Engineer: The target is an Actinomycetota thiamine-binding protein domain-containing protein: MSSEKARAEFTIEPFTEGDPGPHVKETISVAKRSGLNVEIGPFGTTVTGEQEKIFELVSNLLKTAMENGASRVSLQVTSI

The starting antibody Fv is: VH: QVQLQESGPGLVAPSQSLSITCTVSGFSLTSYYVNWVRQPPGKGLEWLGMINYGGRTAYNSALKSRLSISKDNSKSQVFLKMNSLHTDDTARYYCARGYYVNLDYWGQGTTLTVSS VL: DIVLTQSPASLSASVGETVTITCRASGNEEGDFAWYQQKQGKSPQLLVYSASKLEDGVPSRFSGSGSGTQYSLKINSLQPEDFGSYYCQHSNLKGITFGGGTKLEIK

Folding the sequences together gives this model.
Amino acid sequence: MSSEKARAEFTIEPFTEGDPGPHVKETISVAKRSGLNVEIGPFGTTVTGEQEKIFELVSNLLKTAMENGASRVSLQVTSI
Amino acid sequence: QVQLQESGPGLVAPSQSLSITCTVSGFSLTSYYVNWVRQPPGKGLEWLGMINYGGRTAYNSALKSRLSISKDNSKSQVFLKMNSLHTDDTARYYCARGYYVNLDYWGQGTTLTVSS
Amino acid sequence: DIVLTQSPASLSASVGETVTITCRASGNEEGDFAWYQQKQGKSPQLLVYSASKLEDGVPSRFSGSGSGTQYSLKINSLQPEDFGSYYCQHSNLKGITFGGGTKLEIK
Repeated sequence: MSSEKARAEFTIEPFTEGDPGPHVKETISVAKRSGLNVEIGPFGTTVTGEQEKIFELVSNLLKTAMENGASRVSLQVTSI
Repeated sequence: QVQLQESGPGLVAPSQSLSITCTVSGFSLTSYYVNWVRQPPGKGLEWLGMINYGGRTAYNSALKSRLSISKDNSKSQVFLKMNSLHTDDTARYYCARGYYVNLDYWGQGTTLTVSS
Repeated sequence: DIVLTQSPASLSASVGETVTITCRASGNEEGDFAWYQQKQGKSPQLLVYSASKLEDGVPSRFSGSGSGTQYSLKINSLQPEDFGSYYCQHSNLKGITFGGGTKLEIK
């Protein structure tokens, strides 16, 4: 089955409510600029779209987060 | 065909508890979030909470102490429980589906009246 | 906690007119934004997600825009089926918040 859609869910540490650092801000900005469907809620951020675009985005998210001082990125990718 | 249908008691006395069941078809509860939203007569929408595909829950902070959401994936059912009812809890109660926070399919809702 | 202020609370318009409904968020927290339509006596329906993307099946006369704290829903060339209530939605780490609604009535 070629669904070719995927969903990435991620959280970025450390996180300070009301004052997120550059690692959080820059990573969410990368996700929003991807053109994919971004949703933000109580369990973190999700991005949904074509599977190959999700793979590319995930690589960029991880790099951006770590380059901006993240200590941990928790990531889950689900085929949909 | 995606469908959600709420079933509840209709009329409940103050201080009692509400139990509403959302029965879903056309999708799996292991792949989607379900949200509960209510709407008092003539008023706007109020989010109550959500349950994710893995069973984790989040609630409206103002109502959190009185709410419980659970589900049974094998029966395709999601449950809302609300304790210590007030007349202000009179509303139409909806369950709604989404991949996360954007609610693409809604049930038709069930009306709860809290009155003596 | 985010508060959403919709303007106007009610609006009268004629078929064929263009209207704009606004939604202002009380804070500039990172979040996701959507619009719902609720026709009288019916359940809400998702119109716009991610601020500007139309849900499948929504007519192109609807458009959403905005970022940060200010968002708008524009309806070009109103049709009889467009009358009803409209709600904005913001979601963030604390959950989902709806605006107070805008009732769109036929003039």

Where does it sit?

Analyst: Along the Asn37–Ile40 strand and Gly41–Gly44 loop, reaching a helix at Ile28 and Lys32 and another loop at Phe15 and Glu17. Every structure and outcome here is computed, not measured. H: and L: mark the heavy and light chains, numbered sequentially; unprefixed residues are the target's.

Engineer: True or false: in round one, L:K53N would outperform the starting design.

Analyst: False, they are predicted to tie, so the start stays. In CDR-L2, L:Lys53 hydrogen-bonds to the backbone of Gly35 and Leu36. The shorter asparagine makes no lasting contact, which suggests those bonds are dispensable.

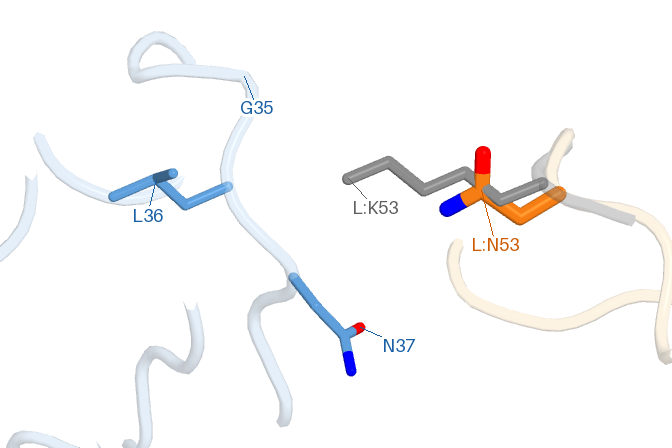
L:K53N near Gly35, Leu36 and Asn37, with the old side chain gray, the new orange and target residues blue. Here and below, any dashes link polar atoms that lie close in one sampled model; the text counts only contacts that most of the models share.

Engineer: Which binds more tightly, the start or a variant with H:Y100G, H:V101L and L:E30R?

Analyst: The start, by a wide predicted margin. The variant has no reliable pose. Glycine removes the CDR-H3 tyrosine lying along Glu39–Gly44, leucine enlarges a residue touching Glu39, and arginine reverses a charge paired with Lys32. Any could be responsible.

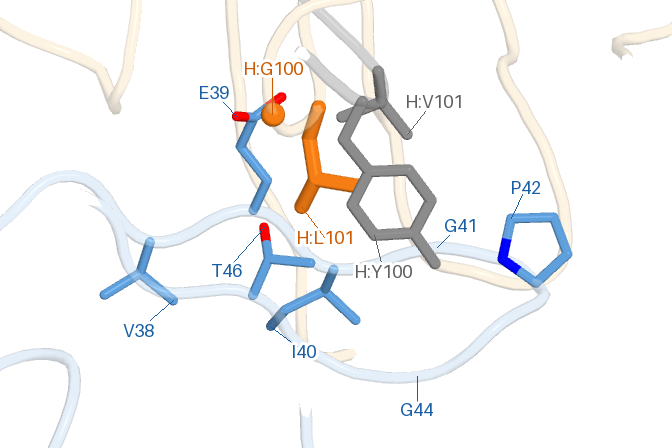
H:Y100G and H:V101L overlaid on the earlier pose, near Glu39–Pro42.

Engineer: Good or bad for binding: L:E30V?

Analyst: Good, the predictions say, and it becomes the best design so far. This CDR-L1 position gives up its salt bridge with Lys32, but valine keeps the Ile28 contact and adds Pro20, while L:Leu93 gains Ile40 and Gly44. Nonpolar packing seems more useful here than the charge pair.

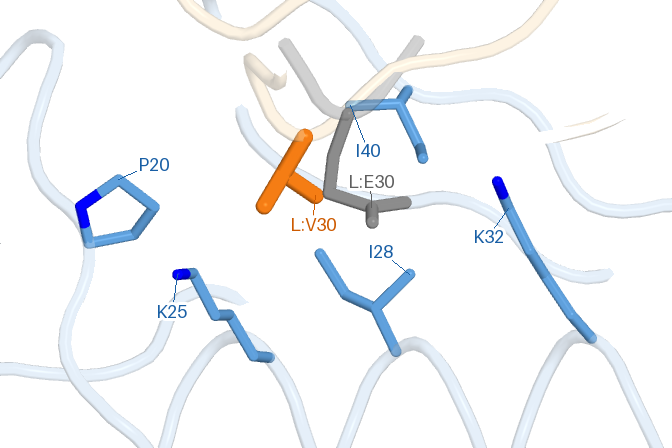
L:E30V near Pro20, Ile28 and Lys32.

Engineer: Does H:Y100H retain less affinity than the best design so far?

Analyst: No, about the same is predicted, so we keep tyrosine. It hydrogen-bonds to the backbone of Gly41, Phe43 and Gly44. Histidine keeps the Phe43 bond, adds bonds to Glu39 and Thr46, and preserves much of the packing. Another polar ring can apparently substitute.

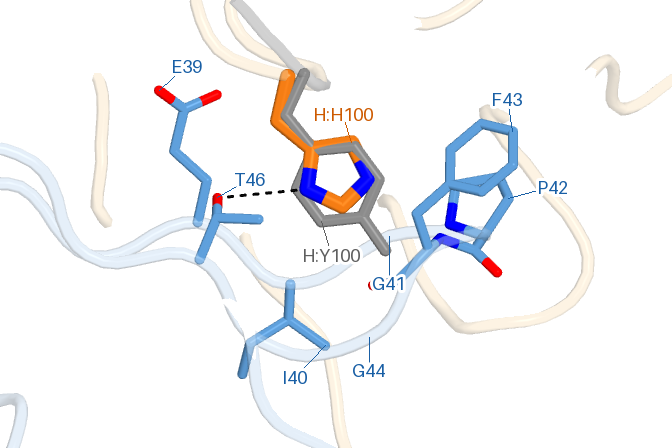
H:Y100H beside Glu39–Gly44 and Thr46.

Engineer: True or false: H:Y99S, H:Y100L and L:G95S together would outperform the best design so far.

Analyst: False, they are predicted to underperform. H:Ser99 gains a hydrogen bond to Glu39, and L:Ser95 only grazes Pro42, as glycine does. H:Leu100 loses tyrosine's bonds to the loop and its packing on Pro42–Gly44. That looks costly, though this round cannot isolate it.

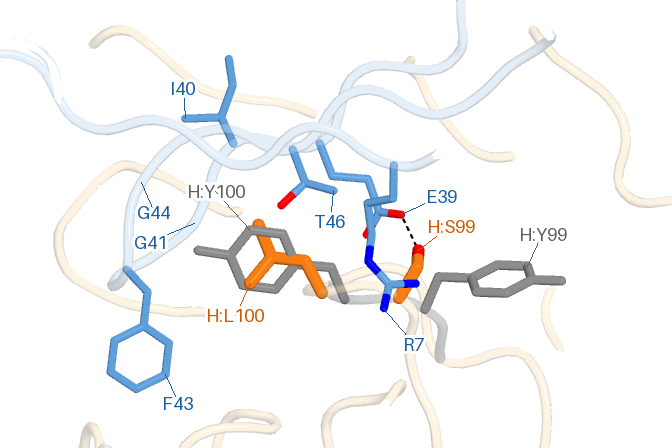
H:Y100L and H:Y99S near Glu39, Gly41 and Thr46.

Engineer: Compare H:Y100L alone with the best design so far: which binds more tightly?

Analyst: The best design so far, and the predicted gap is large. Leucine touches only Glu39 and Thr46, and its side chain cannot hydrogen-bond to the loop. L:Ser91 also loses its bond to Ile40. Hydrophobic bulk alone seems insufficient here.

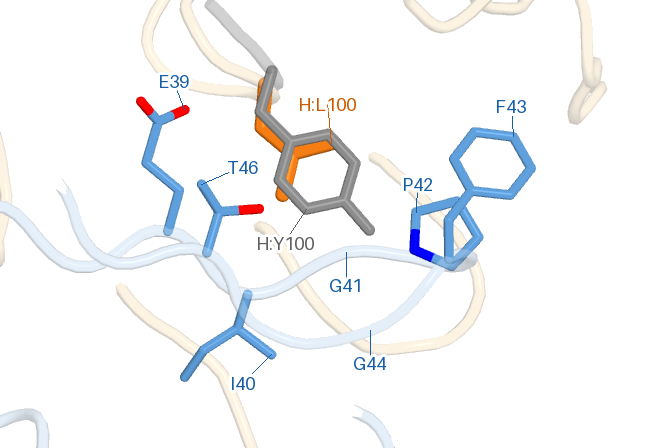
H:Y100L beside Glu39–Gly44 and Thr46.

Engineer: Is L:L93V good or bad for binding?

Analyst: Neither, by prediction, so leucine stays. In CDR-L3 it rests against Phe15, Ile40 and Gly44. The smaller valine keeps Phe15 and trades the others for Glu17, apparently an even exchange.

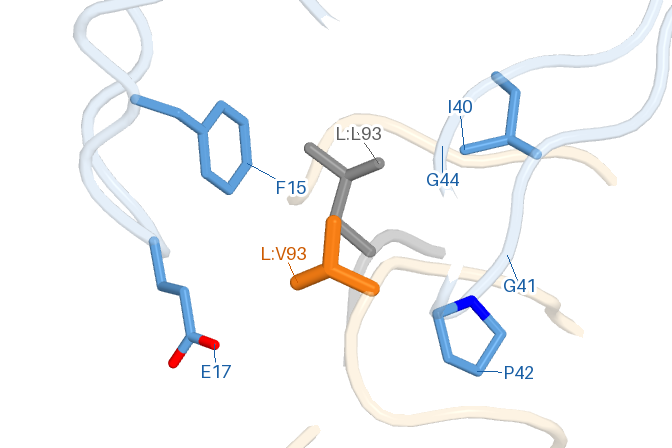
L:L93V near Phe15, Glu17, Ile40 and Gly44.

Engineer: Does L:D32N retain less affinity than the best design so far?

Analyst: No, it is predicted to hold more, and we carry it forward. The CDR-L1 aspartate only brushes Lys32, Val38 and Ile40. Asparagine is similar in size but can donate a hydrogen bond, and it bonds to the Val38 backbone. L:Asn92 also gains a backbone bond with Ile40. Removing negative charge near Glu39 may help too.

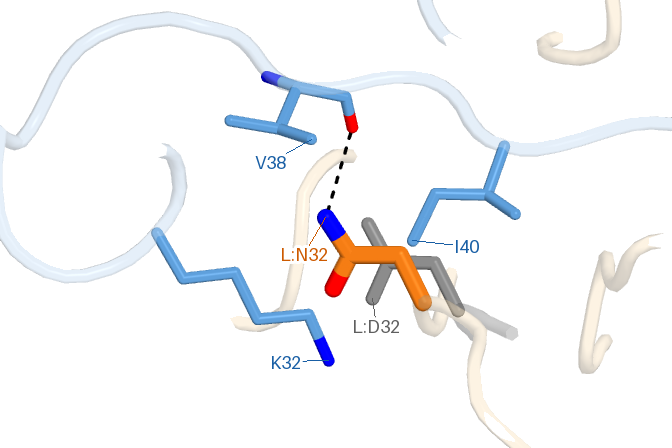
L:D32N near Lys32, Val38 and Ile40.

Engineer: True or false: combining H:A58I, L:N32R and L:S50T would beat the best design so far.

Analyst: False, it is predicted to fall far short, with no dependable pose. H:Ala58 sits against Pro42 and Phe43, while L:Asn32 and L:Ser50 both bond to the Val38 backbone. Every replacement is larger, so crowding is plausible, but I can't say where.

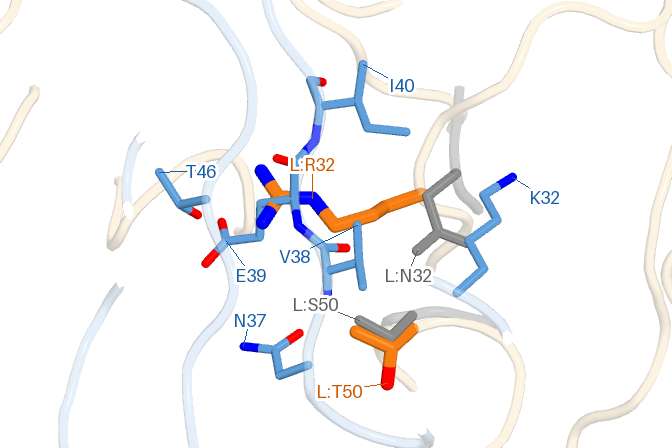
L:N32R and L:S50T overlaid on the earlier pose, near Asn37–Ile40.

Engineer: Which binds more tightly, L:N32Y or the best design so far?

Analyst: The predictions strongly favor the best design so far, and leave the variant's placement uncertain. Tyrosine removes the amide that bonds to Val38, and its ring probably cannot fit against the strand.

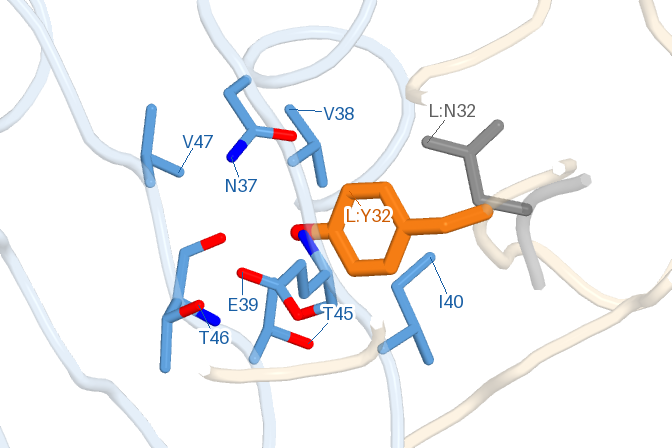
L:N32Y overlaid on the earlier pose, near Val38, Glu39 and Ile40.

Engineer: Good or bad for binding: L:S91D?

Analyst: Very bad, as modelled, and no convincing complex emerges. The CDR-L3 serine hydrogen-bonds to the Ile40 backbone. Aspartate has no hydroxyl to donate and would bring negative charge near Glu39, either of which could explain it.

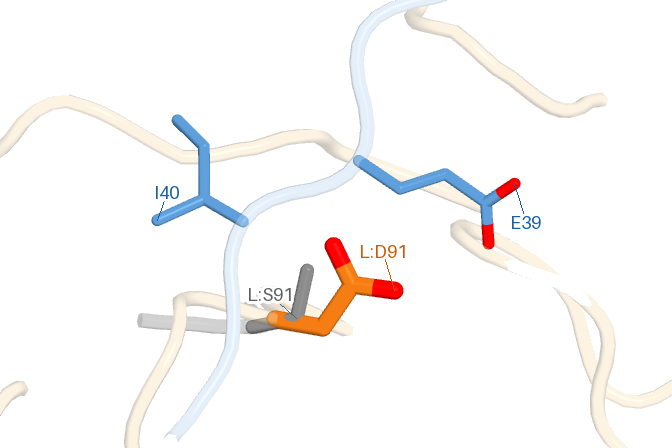
L:S91D overlaid on the earlier pose, near Glu39 and Ile40.

Engineer: Does H:V101R retain less affinity than the best design so far?

Analyst: Yes, far less is predicted, with no trustworthy pose. H:Val101 lies against Glu39 and bonds to it through its own backbone. Arginine offers a complementary charge, but its length may disrupt that close fit.

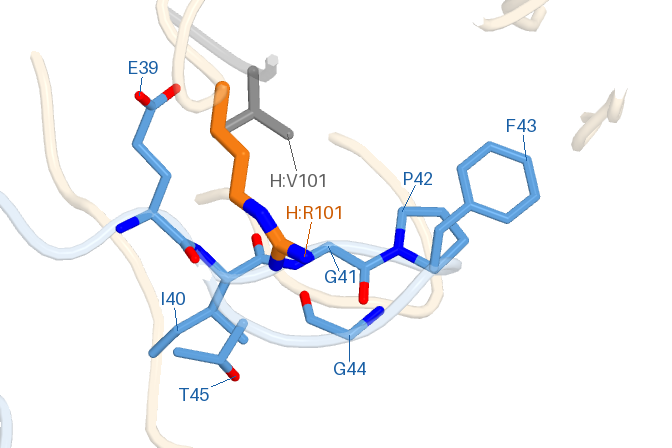
H:V101R overlaid on the earlier pose, near Glu39–Gly44.

Engineer: True or false: H:Y99R, H:L103A and L:K94E together would outperform the best design so far.

Analyst: True, by prediction, and all three carry forward. H:Arg99 merely grazes Arg7, where tyrosine packs, and position H:103 has no stable target contact either way. Unlike the loosely placed lysine, L:Glu94 bonds to the Gly18 backbone and lies against Glu17, despite their like charges. The contacts don't clearly explain the gain, and no single change can take the credit.

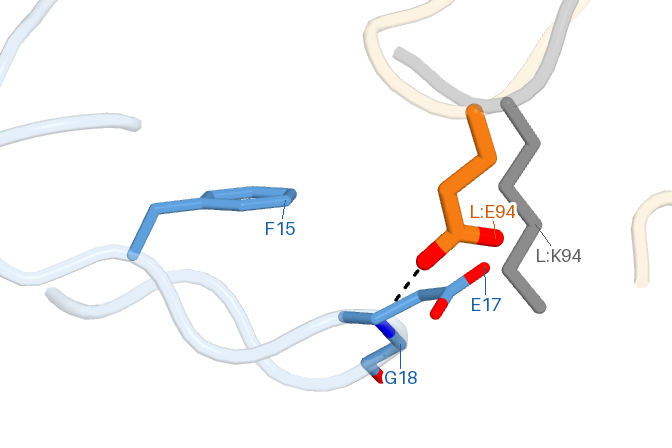
L:K94E near Phe15, Glu17 and Gly18.

Engineer: Which binds more tightly, the best design so far or a variant with H:A58L, L:G31L and L:S91M?

Analyst: The best design so far is predicted to be far tighter, and the variant has no settled pose. Bulky side chains replace small residues contacting Pro42 and Phe43, Lys32, and Ile40, respectively. Crowding or losing the serine's hydrogen bond could be the cause.

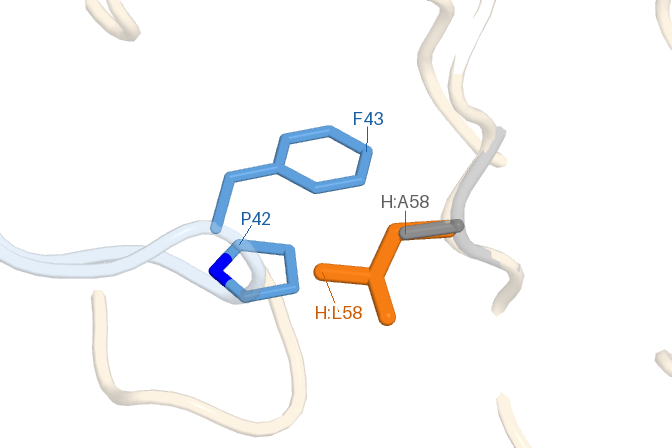
H:A58L overlaid on the earlier pose, near Pro42 and Phe43.

Engineer: Is L:L93H good or bad for binding?

Analyst: Neither, as computed, so leucine remains. Histidine keeps Phe15 and Ile40 but loses Ile28 and Gly44, and L:Glu94 loses its Gly18 bond. All three residues tried here touch Phe15, which may be enough.

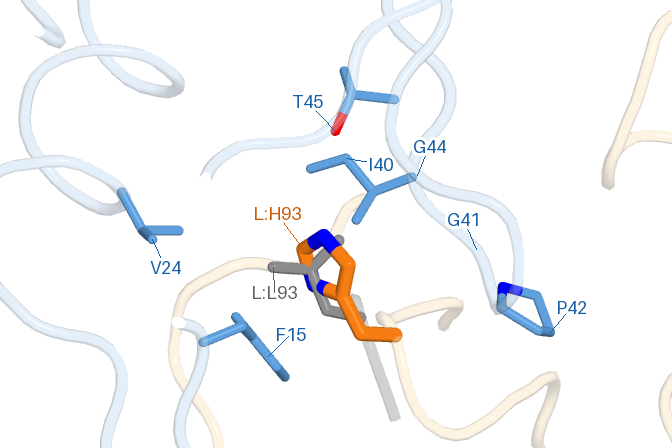
L:L93H near Phe15, Ile40 and Gly44.

Engineer: Does H:Y100Q retain less affinity than the best design so far?

Analyst: Yes, it is predicted to retain less. Glutamine bonds to Thr46 and the backbone of Phe43 and Gly44, but of tyrosine's broad packing only Gly41 remains. Together with histidine and leucine, this suggests the position needs both a ring and polar atoms.

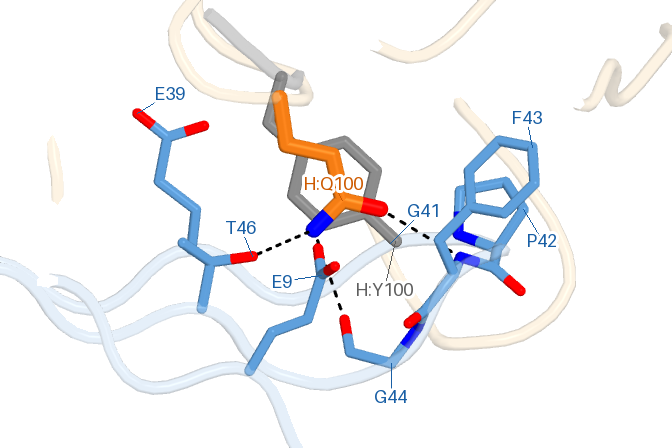
H:Y100Q beside Glu39, Gly41–Gly44 and Thr46.

Engineer: True or false: H:R56N, H:A58L and H:Y100L together would outperform the best design so far.

Analyst: False, they are predicted to do far worse, with no credible pose. All three original residues touch Phe43. H:Y100L is already damaging alone, so this says little about the two CDR-H2 changes.

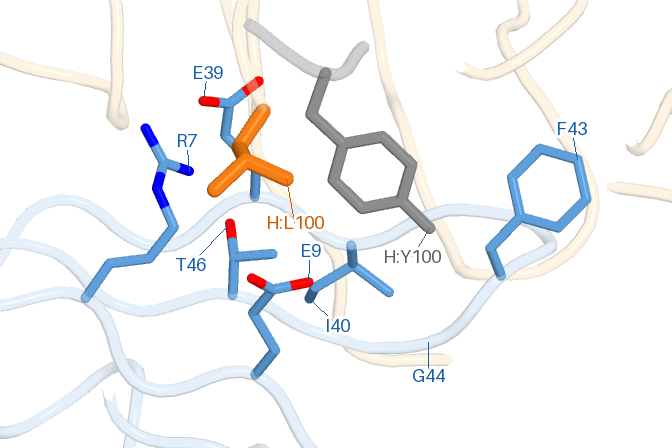
H:Y100L overlaid on the earlier pose, near Glu39, Phe43 and Thr46.

Engineer: Which design is best overall?

Analyst: The one with L:E30V, L:D32N, H:Y99R, H:L103A and L:K94E. It is predicted to bind far better than the start, with a confidently modelled interface: VH: QVQLQESGPGLVAPSQSLSITCTVSGFSLTSYYVNWVRQPPGKGLEWLGMINYGGRTAYNSALKSRLSISKDNSKSQVFLKMNSLHTDDTARYYCARGRYVNADYWGQGTTLTVSS VL: DIVLTQSPASLSASVGETVTITCRASGNEVGNFAWYQQKQGKSPQLLVYSASKLEDGVPSRFSGSGSGTQYSLKINSLQPEDFGSYYCQHSNLEGITFGGGTKLEIK

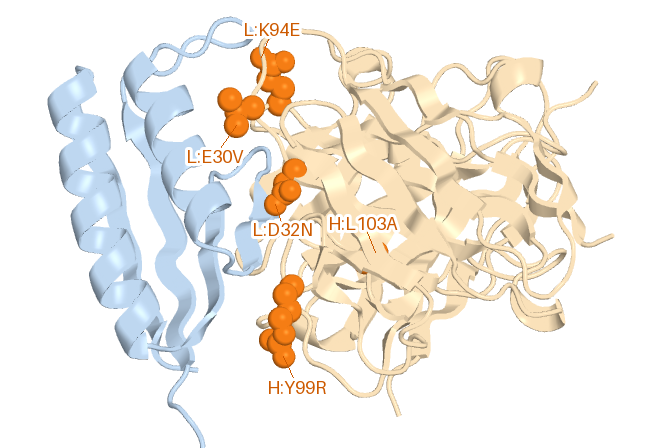
The final complex, with the target pale blue, the binder pale orange and changed side chains as orange spheres.

Engineer: What does this target want from a binder?

Analyst: The predictions favor hydrogen bonds to its exposed backbone from Val38 to Gly44, supported by close packing. That means a polar aromatic at H:100, tyrosine or histidine, and small hydrogen-bond donors along the strand, asparagine at L:32 and serine at L:91. They favor valine over glutamate at L:30, beside Ile28, while L:93 and L:53 look more tolerant.

H:Val101 and H:Asn102 hold Glu39, and H:Tyr33, H:Met50, H:Asn52, H:Arg56 and H:Ala58 surround Phe43. Enlarging H:58 appears only in unfavorable combinations, so its own effect is uncertain.

The predictions argue against leucine or glutamine at H:100, aspartate at L:91, tyrosine at L:32 and arginine at H:101. Near this strand, fit seems to matter more than an opposite charge.